How a nanobody meets a patch that is half greasy, half charged

The target is a DUF493 domain-containing protein from Desulfovibrionaceae, and the site considered here poses two chemical problems at once. One part is greasy and aromatic: Tyr5, Leu8 and Tyr74 on helices, with Ile84 and Leu86 on a nearby loop. The other is polar and positively charged: Arg48 on a strand, then a loop running Ser50, Ala51, Asn52, Gly53, Arg54. A binder has to offer oily side chains to the first and polar or acidic ones to the second, without mixing them up.

The binder is a nanobody, whose three variable loops (CDR1, CDR2 and CDR3) do most of the reaching. Its residues are numbered straight along the chain. Every structure and every binding effect described here is computed; none has been measured, and whether any of these designs really binds is unknown.

Target sequence: MNDCYEKLQQTLEQCESWPCDYCFKFIVPTPHLPVLLELFQGFEVSTRESANGRYTSITANASMEEATAVVAVYRQAATIPGVISL

Starting nanobody sequence: DVQLVESGGGSVQAGGSLRLSCAASGRIPSILLMAWFRQAPGKEREFVVAISMYNGLKSYADSVKGRFTISVDNAKDTVYLQMNSLKPEDTAVYYCAALERDNEDLDDFSYWGLGTQVTVSS

In silico complex, binder last:
């Protein structure tokens, strides 16, 4: 049984060096935005609301120490209701 | 460019199941996200489910969580939506959509299919 995060980790391990600047992108129902933002305290973050305001996209840039740290962010984000990982 | 063709829609009784297919062709590597949306008469188009083609992560709307499952057959470039425990409220035209890299607005997906009708009778 393939863990869906294994493919992501393998793709990330193709990076030439670590730490690596990584750009996270998520879309979340706007009421849940504050919970998602907690994952990115200390990161460079920007947000943009959708046309009708129901959703907010998040771009977060960080220097990540290893591929497993990137995967951990995605695993934590996935616990947020309605979040879409890009 | 990417072309999307949906199939598998139809009519079922409440509690029934359907499986939708979305066959993708064209420049597949440019696609970041494959998704299903639906639009019931007189309502706004709403997000149902998505899968990232880059990282494999799946995202579900709360209204379908536990009842619907998205999957991908990479060998056939086809995305499936298994819909179980269907309710009359699931009646809608279901659209397959693709988000190209660098486009992050749910209201501005890059490519859309023509839609397939799902009707659930009480």

The model cannot place this starting nanobody on the target with confidence, so its contacts can't be read. Each trial below edits the best design so far, and an edit is carried forward only if the prediction improves.

Q: Imagine a version of this binder that differs from the starting design only by leucine 32 to tyrosine and leucine 33 to proline, both in CDR1. How would its predicted affinity compare?

A: Roughly unchanged, by prediction, so the starting design stays. In the modelled variant, the binder's Pro33 rests against the target's Leu86, while Tyr32 finds no lasting partner. Proline is still nonpolar, which may be why it is tolerated beside a leucine.

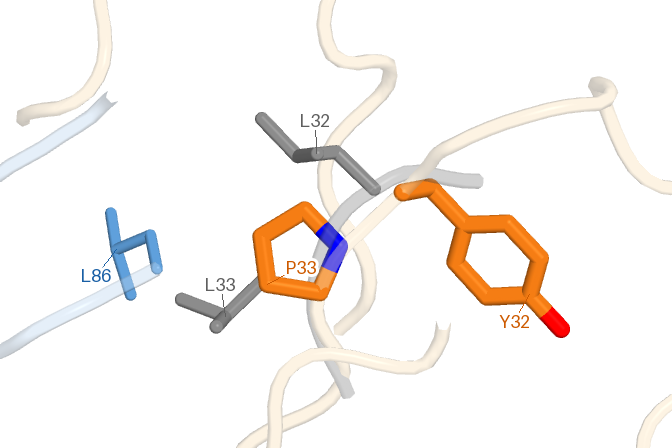
Leucine 33 to proline and leucine 32 to tyrosine, with the old binder laid onto the new pose: old side chains gray, new ones orange, and the target's Leu86 blue. Throughout, dashed lines are the polar contacts of just the one model drawn; the text counts only contacts that most of the models share.

Q: True or false: glycine 56 to methionine and serine 59 to tryptophan in CDR2, with leucine 106 to tyrosine in CDR3, make the binder a weaker predicted binder of the target?

A: True, it is predicted to become weaker, and the edits are dropped. All three side chains grow, so crowding is a possible cause. With no trustworthy pose before or after, the contacts can't confirm that or say which edit matters.

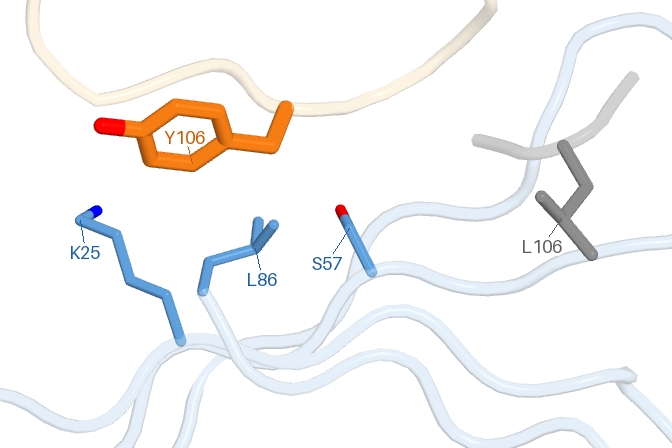
Leucine 106 to tyrosine, with the old binder laid onto the new pose and the target's Lys25, Ser57 and Leu86 drawn.

Q: What is the best estimate for serine 59 to arginine in CDR2 together with leucine 99 to isoleucine and glutamate 104 to methionine in CDR3: is binding strengthened, weakened or preserved?

A: Preserved, by this estimate, and the starting design remains the best so far. The edits add a positive charge at 59, remove a negative one at 104 and barely alter the greasy character of 99. No reliable contacts exist on either side of the comparison, so the near-tie goes unexplained.

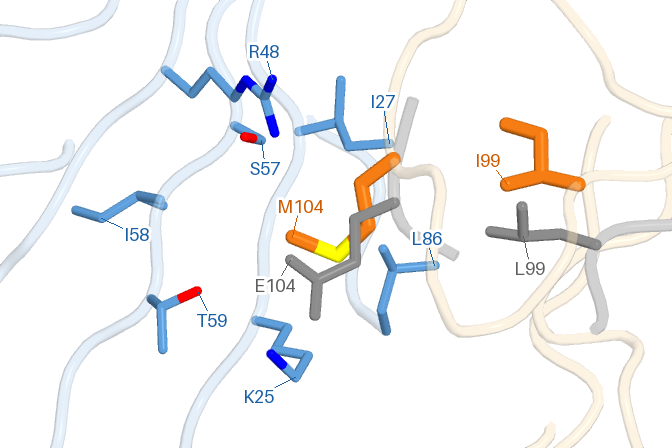
Glutamate 104 to methionine and leucine 99 to isoleucine, with the target's Lys25, Ile27, Arg48, Ser57, Ile58, Thr59 and Leu86 drawn.

Q: Suppose the best design so far receives leucine 32 to aspartate in CDR1 and leucine 57 to methionine in CDR2. How does its predicted affinity compare?

A: About the same, according to the prediction, so neither edit is kept. The binder's Met57 lies against the target's Tyr74 and Ser85, and Asp32 has no steady contact. Methionine is nonpolar like leucine, which probably helps it sit beside an aromatic ring.

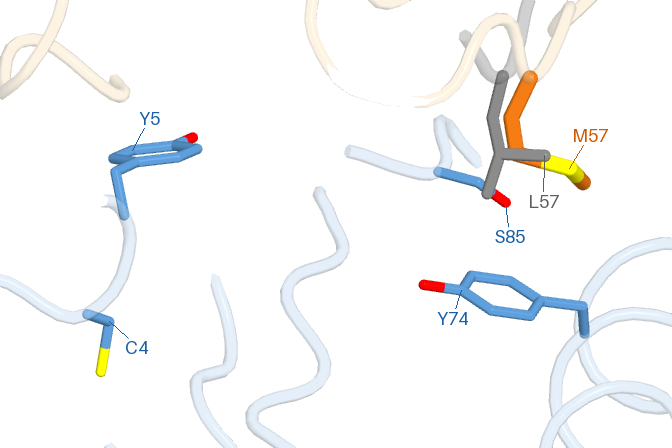
Leucine 57 to methionine, with the target's Cys4, Tyr5, Tyr74 and Ser85 drawn.

Q: True or false: serine 52 to tyrosine and leucine 57 to isoleucine, both in CDR2, weaken predicted binding?

A: True, the prediction is for weaker binding, and the best design so far is unchanged. Leucine to isoleucine only reshapes a greasy side chain, whereas serine to tyrosine adds a large ring. The ring is the more drastic change, but the unreliable pose leaves the blame unassigned.

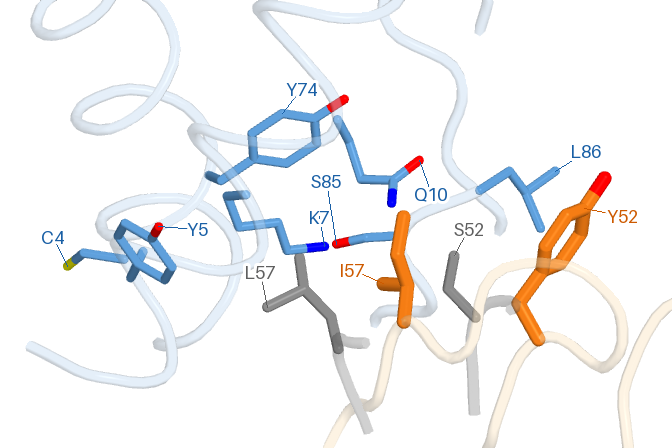
Leucine 57 to isoleucine and serine 52 to tyrosine, with the target's Cys4, Tyr5, Lys7, Gln10, Tyr74, Ser85 and Leu86 drawn.

Q: Could leucine 32 to phenylalanine in CDR1, combined with glycine 56 to asparagine in CDR2, strengthen, weaken or preserve binding?

A: It preserves binding, by this estimate, and the edits are not carried forward. One change swaps a greasy side chain for an aromatic one; the other gives a bare glycine a polar side chain. Neither can be tied to a dependable contact, so the contacts offer no reason.

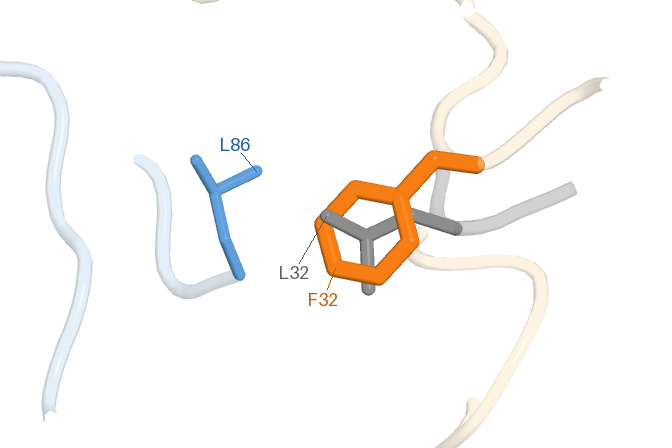
Leucine 32 to phenylalanine, with the target's Leu86 drawn.

Q: Imagine the best design so far with leucine 57 to arginine in CDR2 and aspartate 107 to tyrosine in CDR3. Is its predicted affinity higher, lower or similar?

A: Lower, by prediction, so both edits are dropped. Position 57 goes from greasy to positively charged, and a charge there may suit the oily part of the site poorly. That is only an inference, since the pose is unreliable and aspartate 107 changed too.

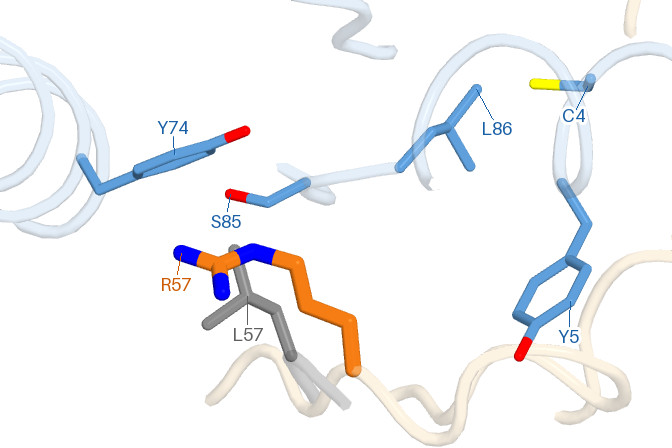
Leucine 57 to arginine, with the target's Cys4, Tyr5, Tyr74, Ser85 and Leu86 drawn.

Q: True or false: serine 52 to aspartate and glycine 56 to arginine in CDR2, plus leucine 99 to phenylalanine and glutamate 104 to aspartate in CDR3, make a weaker predicted binder?

A: True, it is predicted to be weaker, and the best design so far stands. The set brings in opposite charges in CDR2, an aromatic ring at 99 and a shorter acid at 104. Four simultaneous edits without a confident pose leave no way to name the culprit.

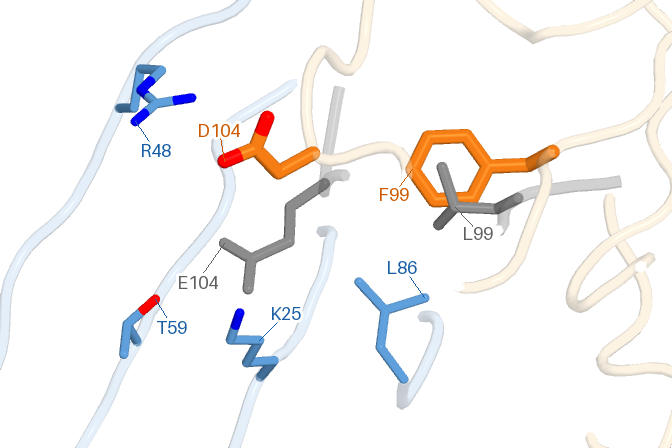
Glutamate 104 to aspartate and leucine 99 to phenylalanine, with the target's Lys25, Arg48, Thr59 and Leu86 drawn.

Q: What should we expect from leucine 33 to tyrosine in CDR1 with aspartate 105 to serine and leucine 106 to asparagine in CDR3: stronger, weaker or preserved binding?

A: Weaker, by this estimate, and nothing is carried forward. Serine 105 gives up a negative charge, and asparagine 106 replaces a greasy side chain with a polar one. Either loss might hurt at a site with both arginines and oily residues, though the contacts can't settle it.

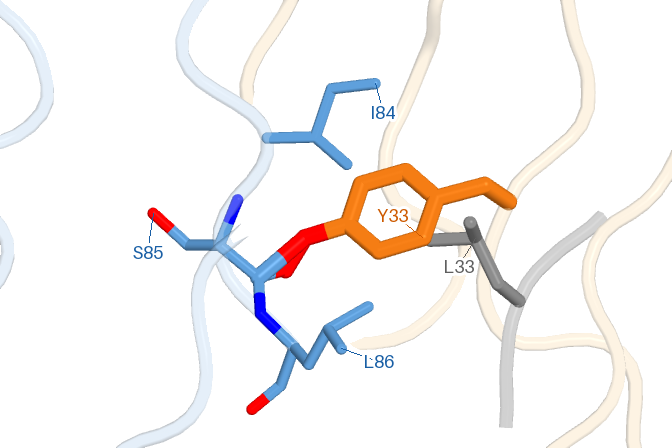
Leucine 33 to tyrosine, with the target's Ile84, Ser85 and Leu86 drawn.

Q: If the best design so far changes only by serine 52 to arginine in CDR2 and leucine 106 to isoleucine in CDR3, how does its predicted affinity compare?

A: It is predicted to be lower, so the edits are discarded. Isoleucine keeps position 106 greasy, while arginine makes position 52 both long and charged. The second is the larger chemical change, but no reliable contact shows that it is the cause.

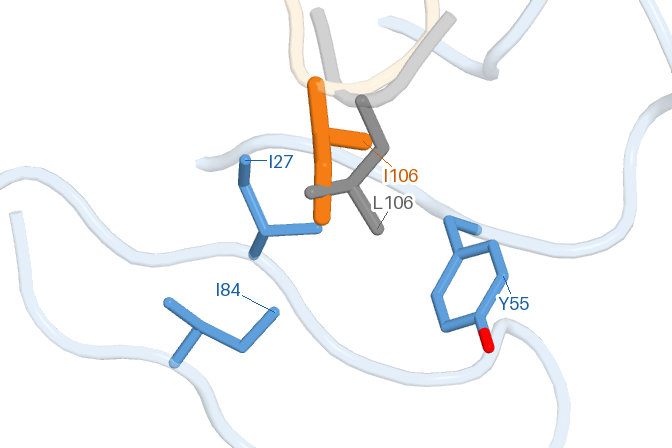
Leucine 106 to isoleucine, with the target's Ile27, Tyr55 and Ile84 drawn.

Q: True or false: leucine 57 to isoleucine in CDR2 and aspartate 108 to asparagine in CDR3 make the binder weaker, by prediction?

A: False, it is predicted to become stronger, and this is the new best design. The pose can now be read: the binder's Ile57 nestles among the target's Tyr5, Leu8, Tyr74 and Ser85, a good match of greasy with greasy. Asn108 only grazes the target's Ala51. The same isoleucine came with a weaker prediction beside tyrosine 52, so it can't be given sole credit.

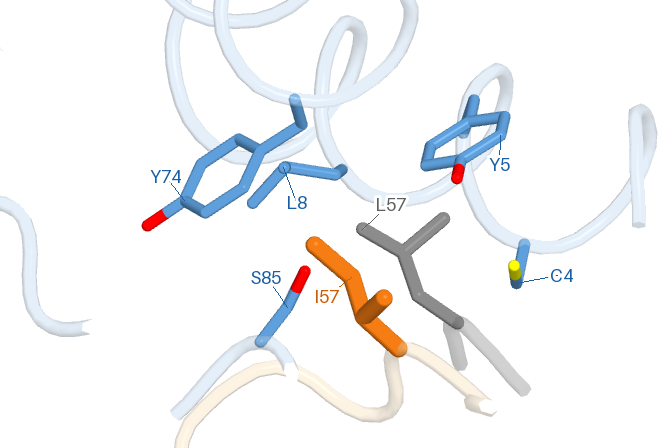
Leucine 57 to isoleucine, with the target's Cys4, Tyr5, Leu8, Tyr74 and Ser85 drawn.

Q: Does isoleucine 57 to tryptophan in CDR2, along with leucine 106 to valine in CDR3, strengthen, weaken or preserve binding to the target?

A: It weakens binding greatly, by this estimate, and the previous best is kept. Before the edits, the binder's Ile57 had its greasy pocket and Leu106 touched the target's Ile27, Tyr55 and Ile84. Afterwards the pose is no longer dependable. Tryptophan may be too bulky and valine too small, but the two were not tested apart.

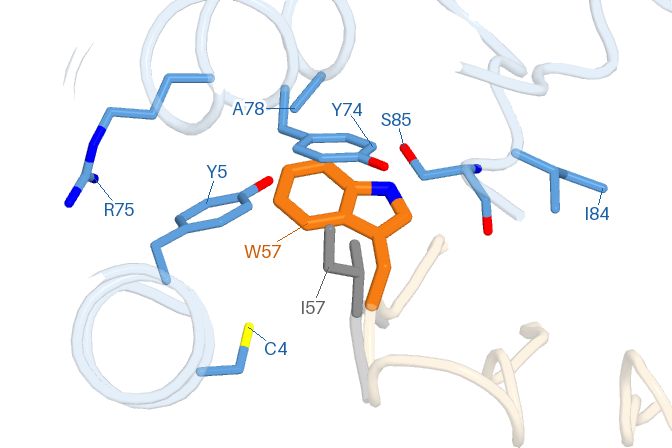
Isoleucine 57 to tryptophan, with the variant laid onto the earlier design's pose and the target's Cys4, Tyr5, Tyr74, Arg75, Ala78, Ile84 and Ser85 drawn.

Q: Picture the best design so far with asparagine 55 to leucine in CDR2 and aspartate 107 to leucine in CDR3. How would its affinity be predicted to compare?

A: Far higher, by prediction, and both edits are carried forward. The binder's Asn55 had hydrogen bonds to the target's Tyr74 and the backbone of Leu86; Leu55 instead packs against those same two residues, where a greasy side chain plausibly fits well. Asp107 gives up a salt bridge with the target's Arg54 and hydrogen bonds to Ser50 and the backbone of Asn52, and Leu107 lies against Ile27, Glu49, Ser50 and Ser57. The whole pose shifts, and the binder's Asp105 gains a salt bridge with the target's Arg48. The edits' shares can't be separated.

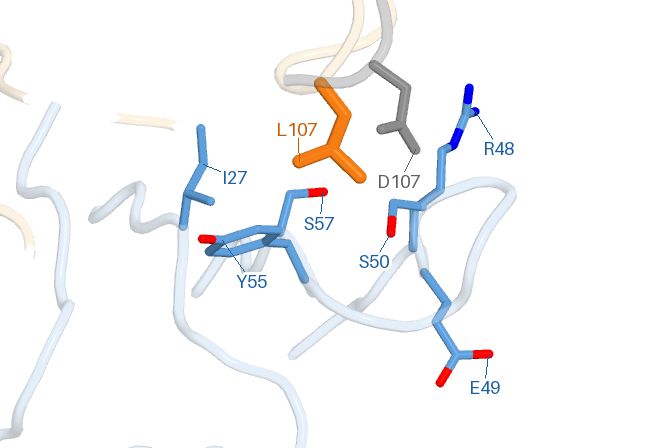
Aspartate 107 to leucine, with the old binder laid onto the new pose and the target's Ile27, Arg48, Glu49, Ser50, Tyr55 and Ser57 drawn.

Q: True or false: arginine 101 to aspartate, glutamate 104 to aspartate and leucine 107 to aspartate, all in CDR3, weaken predicted binding?

A: True, weaker binding is predicted, and leucine 107 stays. Yet the binder's Asp107 regains its salt bridge with the target's Arg54 and its hydrogen bonds to Ser50 and the backbone of Asn52, and Asp104 hydrogen-bonds to Ser57. Against that, Asp105 loses its packing on Arg48. Position 101 has no steady contact either way, so the contacts don't fully explain the drop.

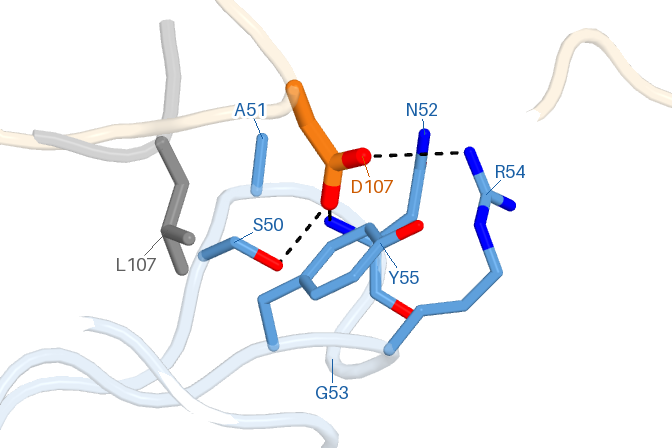
Leucine 107 to aspartate, with the old binder laid onto the new pose and the target's Ser50, Ala51, Asn52, Gly53, Arg54 and Tyr55 drawn.

Q: What is the likely effect of leucine 32 to serine in CDR1 and leucine 107 to aspartate in CDR3: stronger, weaker or preserved binding?

A: Weaker, by this estimate, so the best design so far is unchanged. Leu32 had packed on the target's Leu86, and Ser32 has no steady contact. Asp107 hydrogen-bonds to the target's Ser50 and to the backbone of Ala51 and Asn52, but the binder's Asp105 loses its salt bridge with Arg48. That lost charge pairing may contribute.

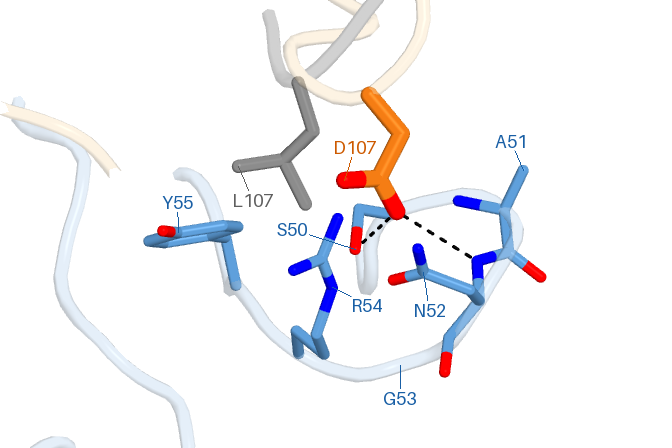
Leucine 107 to aspartate, with the old binder laid onto the new pose and the target's Ser50, Ala51, Asn52, Gly53, Arg54 and Tyr55 drawn.

Q: Imagine changing the best design so far only by arginine 101 to aspartate and leucine 107 to aspartate, both in CDR3. How does the predicted affinity compare?

A: It is lower, by prediction, and the edits are dropped. This time the binder's Asp107 merely brushes the target's Ile27, Arg48 and Ser57, with none of the polar bonds seen in other poses. Asp105 again loses its salt bridge with Arg48. Trading a packed leucine for a loosely placed acid is a plausible reason.

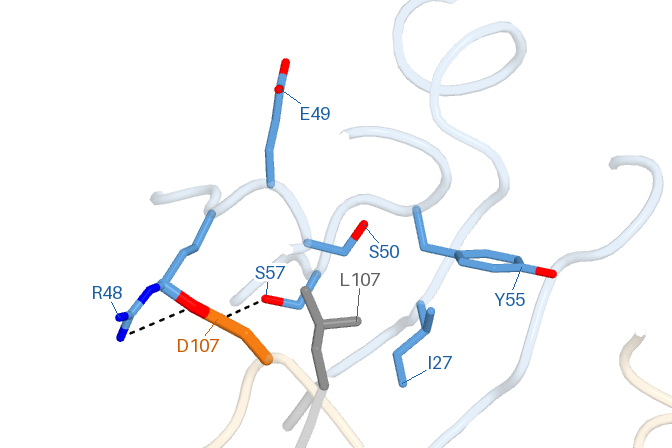
Leucine 107 to aspartate, with the target's Ile27, Arg48, Glu49, Ser50, Tyr55 and Ser57 drawn.

Q: True or false: leucine 99 to tyrosine and leucine 106 to arginine, both in CDR3, make the binder a weaker predicted binder?

A: True, it is predicted to be far weaker, and the earlier design is kept. The binder's Tyr99 packs on the target's Leu86, but Leu32 and Ser52 lose their own contacts with that residue. Arg106 hydrogen-bonds to the target's Thr59 yet sits close to Arg48, and repulsion between the two positive charges probably hurts.

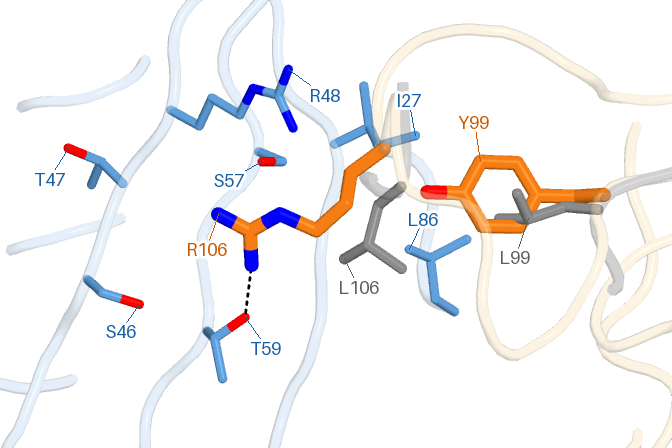
Leucine 106 to arginine and leucine 99 to tyrosine, with the target's Ile27, Ser46, Thr47, Arg48, Ser57, Thr59 and Leu86 drawn.

Q: Would lysine 58 to proline in CDR2, with glutamate 104 to aspartate, leucine 107 to aspartate and phenylalanine 109 to proline in CDR3, strengthen, weaken or preserve binding?

A: Strengthen it, by this estimate, and all four edits are carried forward. The binder's Asp104 forms a salt bridge with the target's Arg48 and a hydrogen bond to Ser57. Asp107 pairs with Arg54 and hydrogen-bonds to Ser50 and the backbone of Asn52. Acids facing arginines are a sensible match, but these two also appeared in a weaker variant alongside aspartate 101. Pro58 just grazes Cys4 and Pro109 has no steady contact, so what tips the balance is unclear.

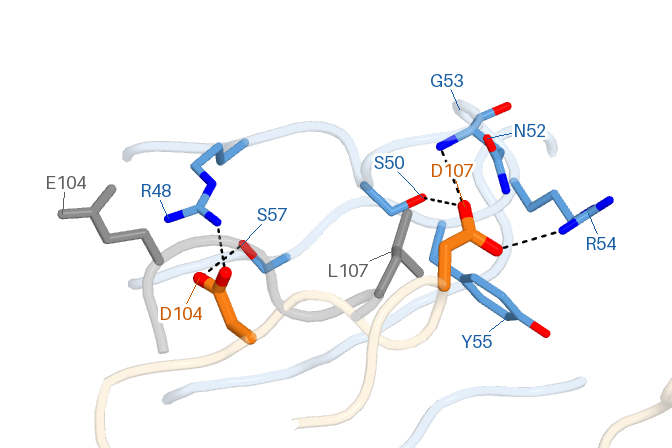
Leucine 107 to aspartate and glutamate 104 to aspartate, with the old binder laid onto the new pose and the target's Arg48, Ser50, Asn52, Gly53, Arg54, Tyr55 and Ser57 drawn.

Q: How does the best design so far compare in predicted affinity once it takes isoleucine 28 to threonine and leucine 32 to serine in CDR1, and tyrosine 54 to lysine in CDR2?

A: Its affinity is predicted to be higher, and it becomes the new best. The contacts don't explain why: the binder's Ser32 touches the target's Leu86 only lightly where Leu32 had packed on it, Lys54 makes a similarly faint contact, and Thr28 makes none. All three edits make the binder's surface more polar.

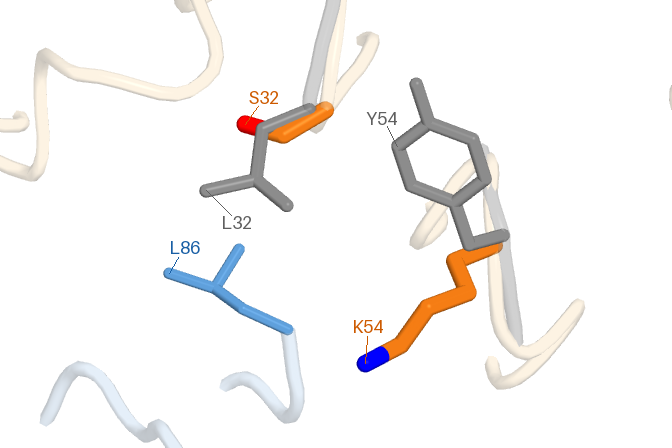
Leucine 32 to serine and tyrosine 54 to lysine, with the target's Leu86 drawn.

That last variant is the overall best, predicted to bind far better than the starting design, and its modelled pose is confident.

Final nanobody sequence: DVQLVESGGGSVQAGGSLRLSCAASGRTPSISLMAWFRQAPGKEREFVVAISMKLGIPSYADSVKGRFTISVDNAKDTVYLQMNSLKPEDTAVYYCAALERDNDDLDNPSYWGLGTQVTVSS

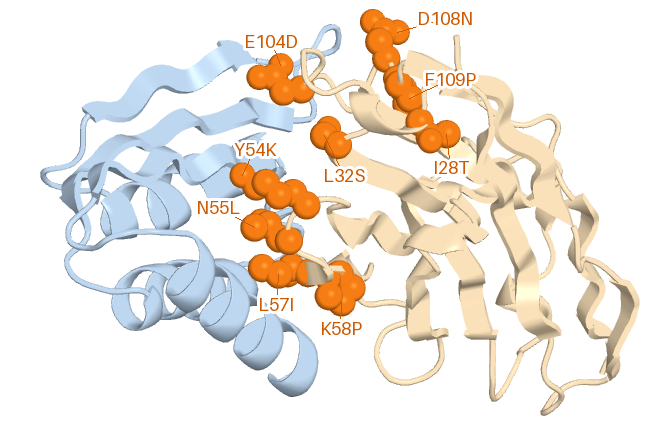
The whole final complex, with the target pale blue, the binder pale orange, and the side chains that differ from the start shown as orange spheres.

What does this target want from a binder? The predictions favor greasy, mid-sized side chains in CDR2 facing the oily patch: Leu55 against the target's Leu8, Tyr74 and Leu86, and Ile57 against Tyr5 and Tyr74. At 57, arginine and tryptophan each came with weaker predictions, though never alone. Leu33 covers the target's Ile84 and Leu86, and Leu106 sits on Ile27 and Tyr55. Every trial that altered 106 was predicted to be worse, always with other edits present, so keeping that leucine looks prudent. So does keeping the small serine at 52, where tyrosine, aspartate and arginine all appeared in weaker variants.

On the polar side, the predictions favor acids: Asp104 for the target's Arg48, and Asp107 for Arg54 and the neighboring loop, with Asp105 reaching Ser50 and Ala51. This lesson is conditional, because leucine 107 also did well in one setting and aspartate 107 did poorly in several. Above all, avoid a positive charge at 106 near the target's Arg48, and treat aspartate at 101 with caution, since both variants carrying it were predicted to be weaker.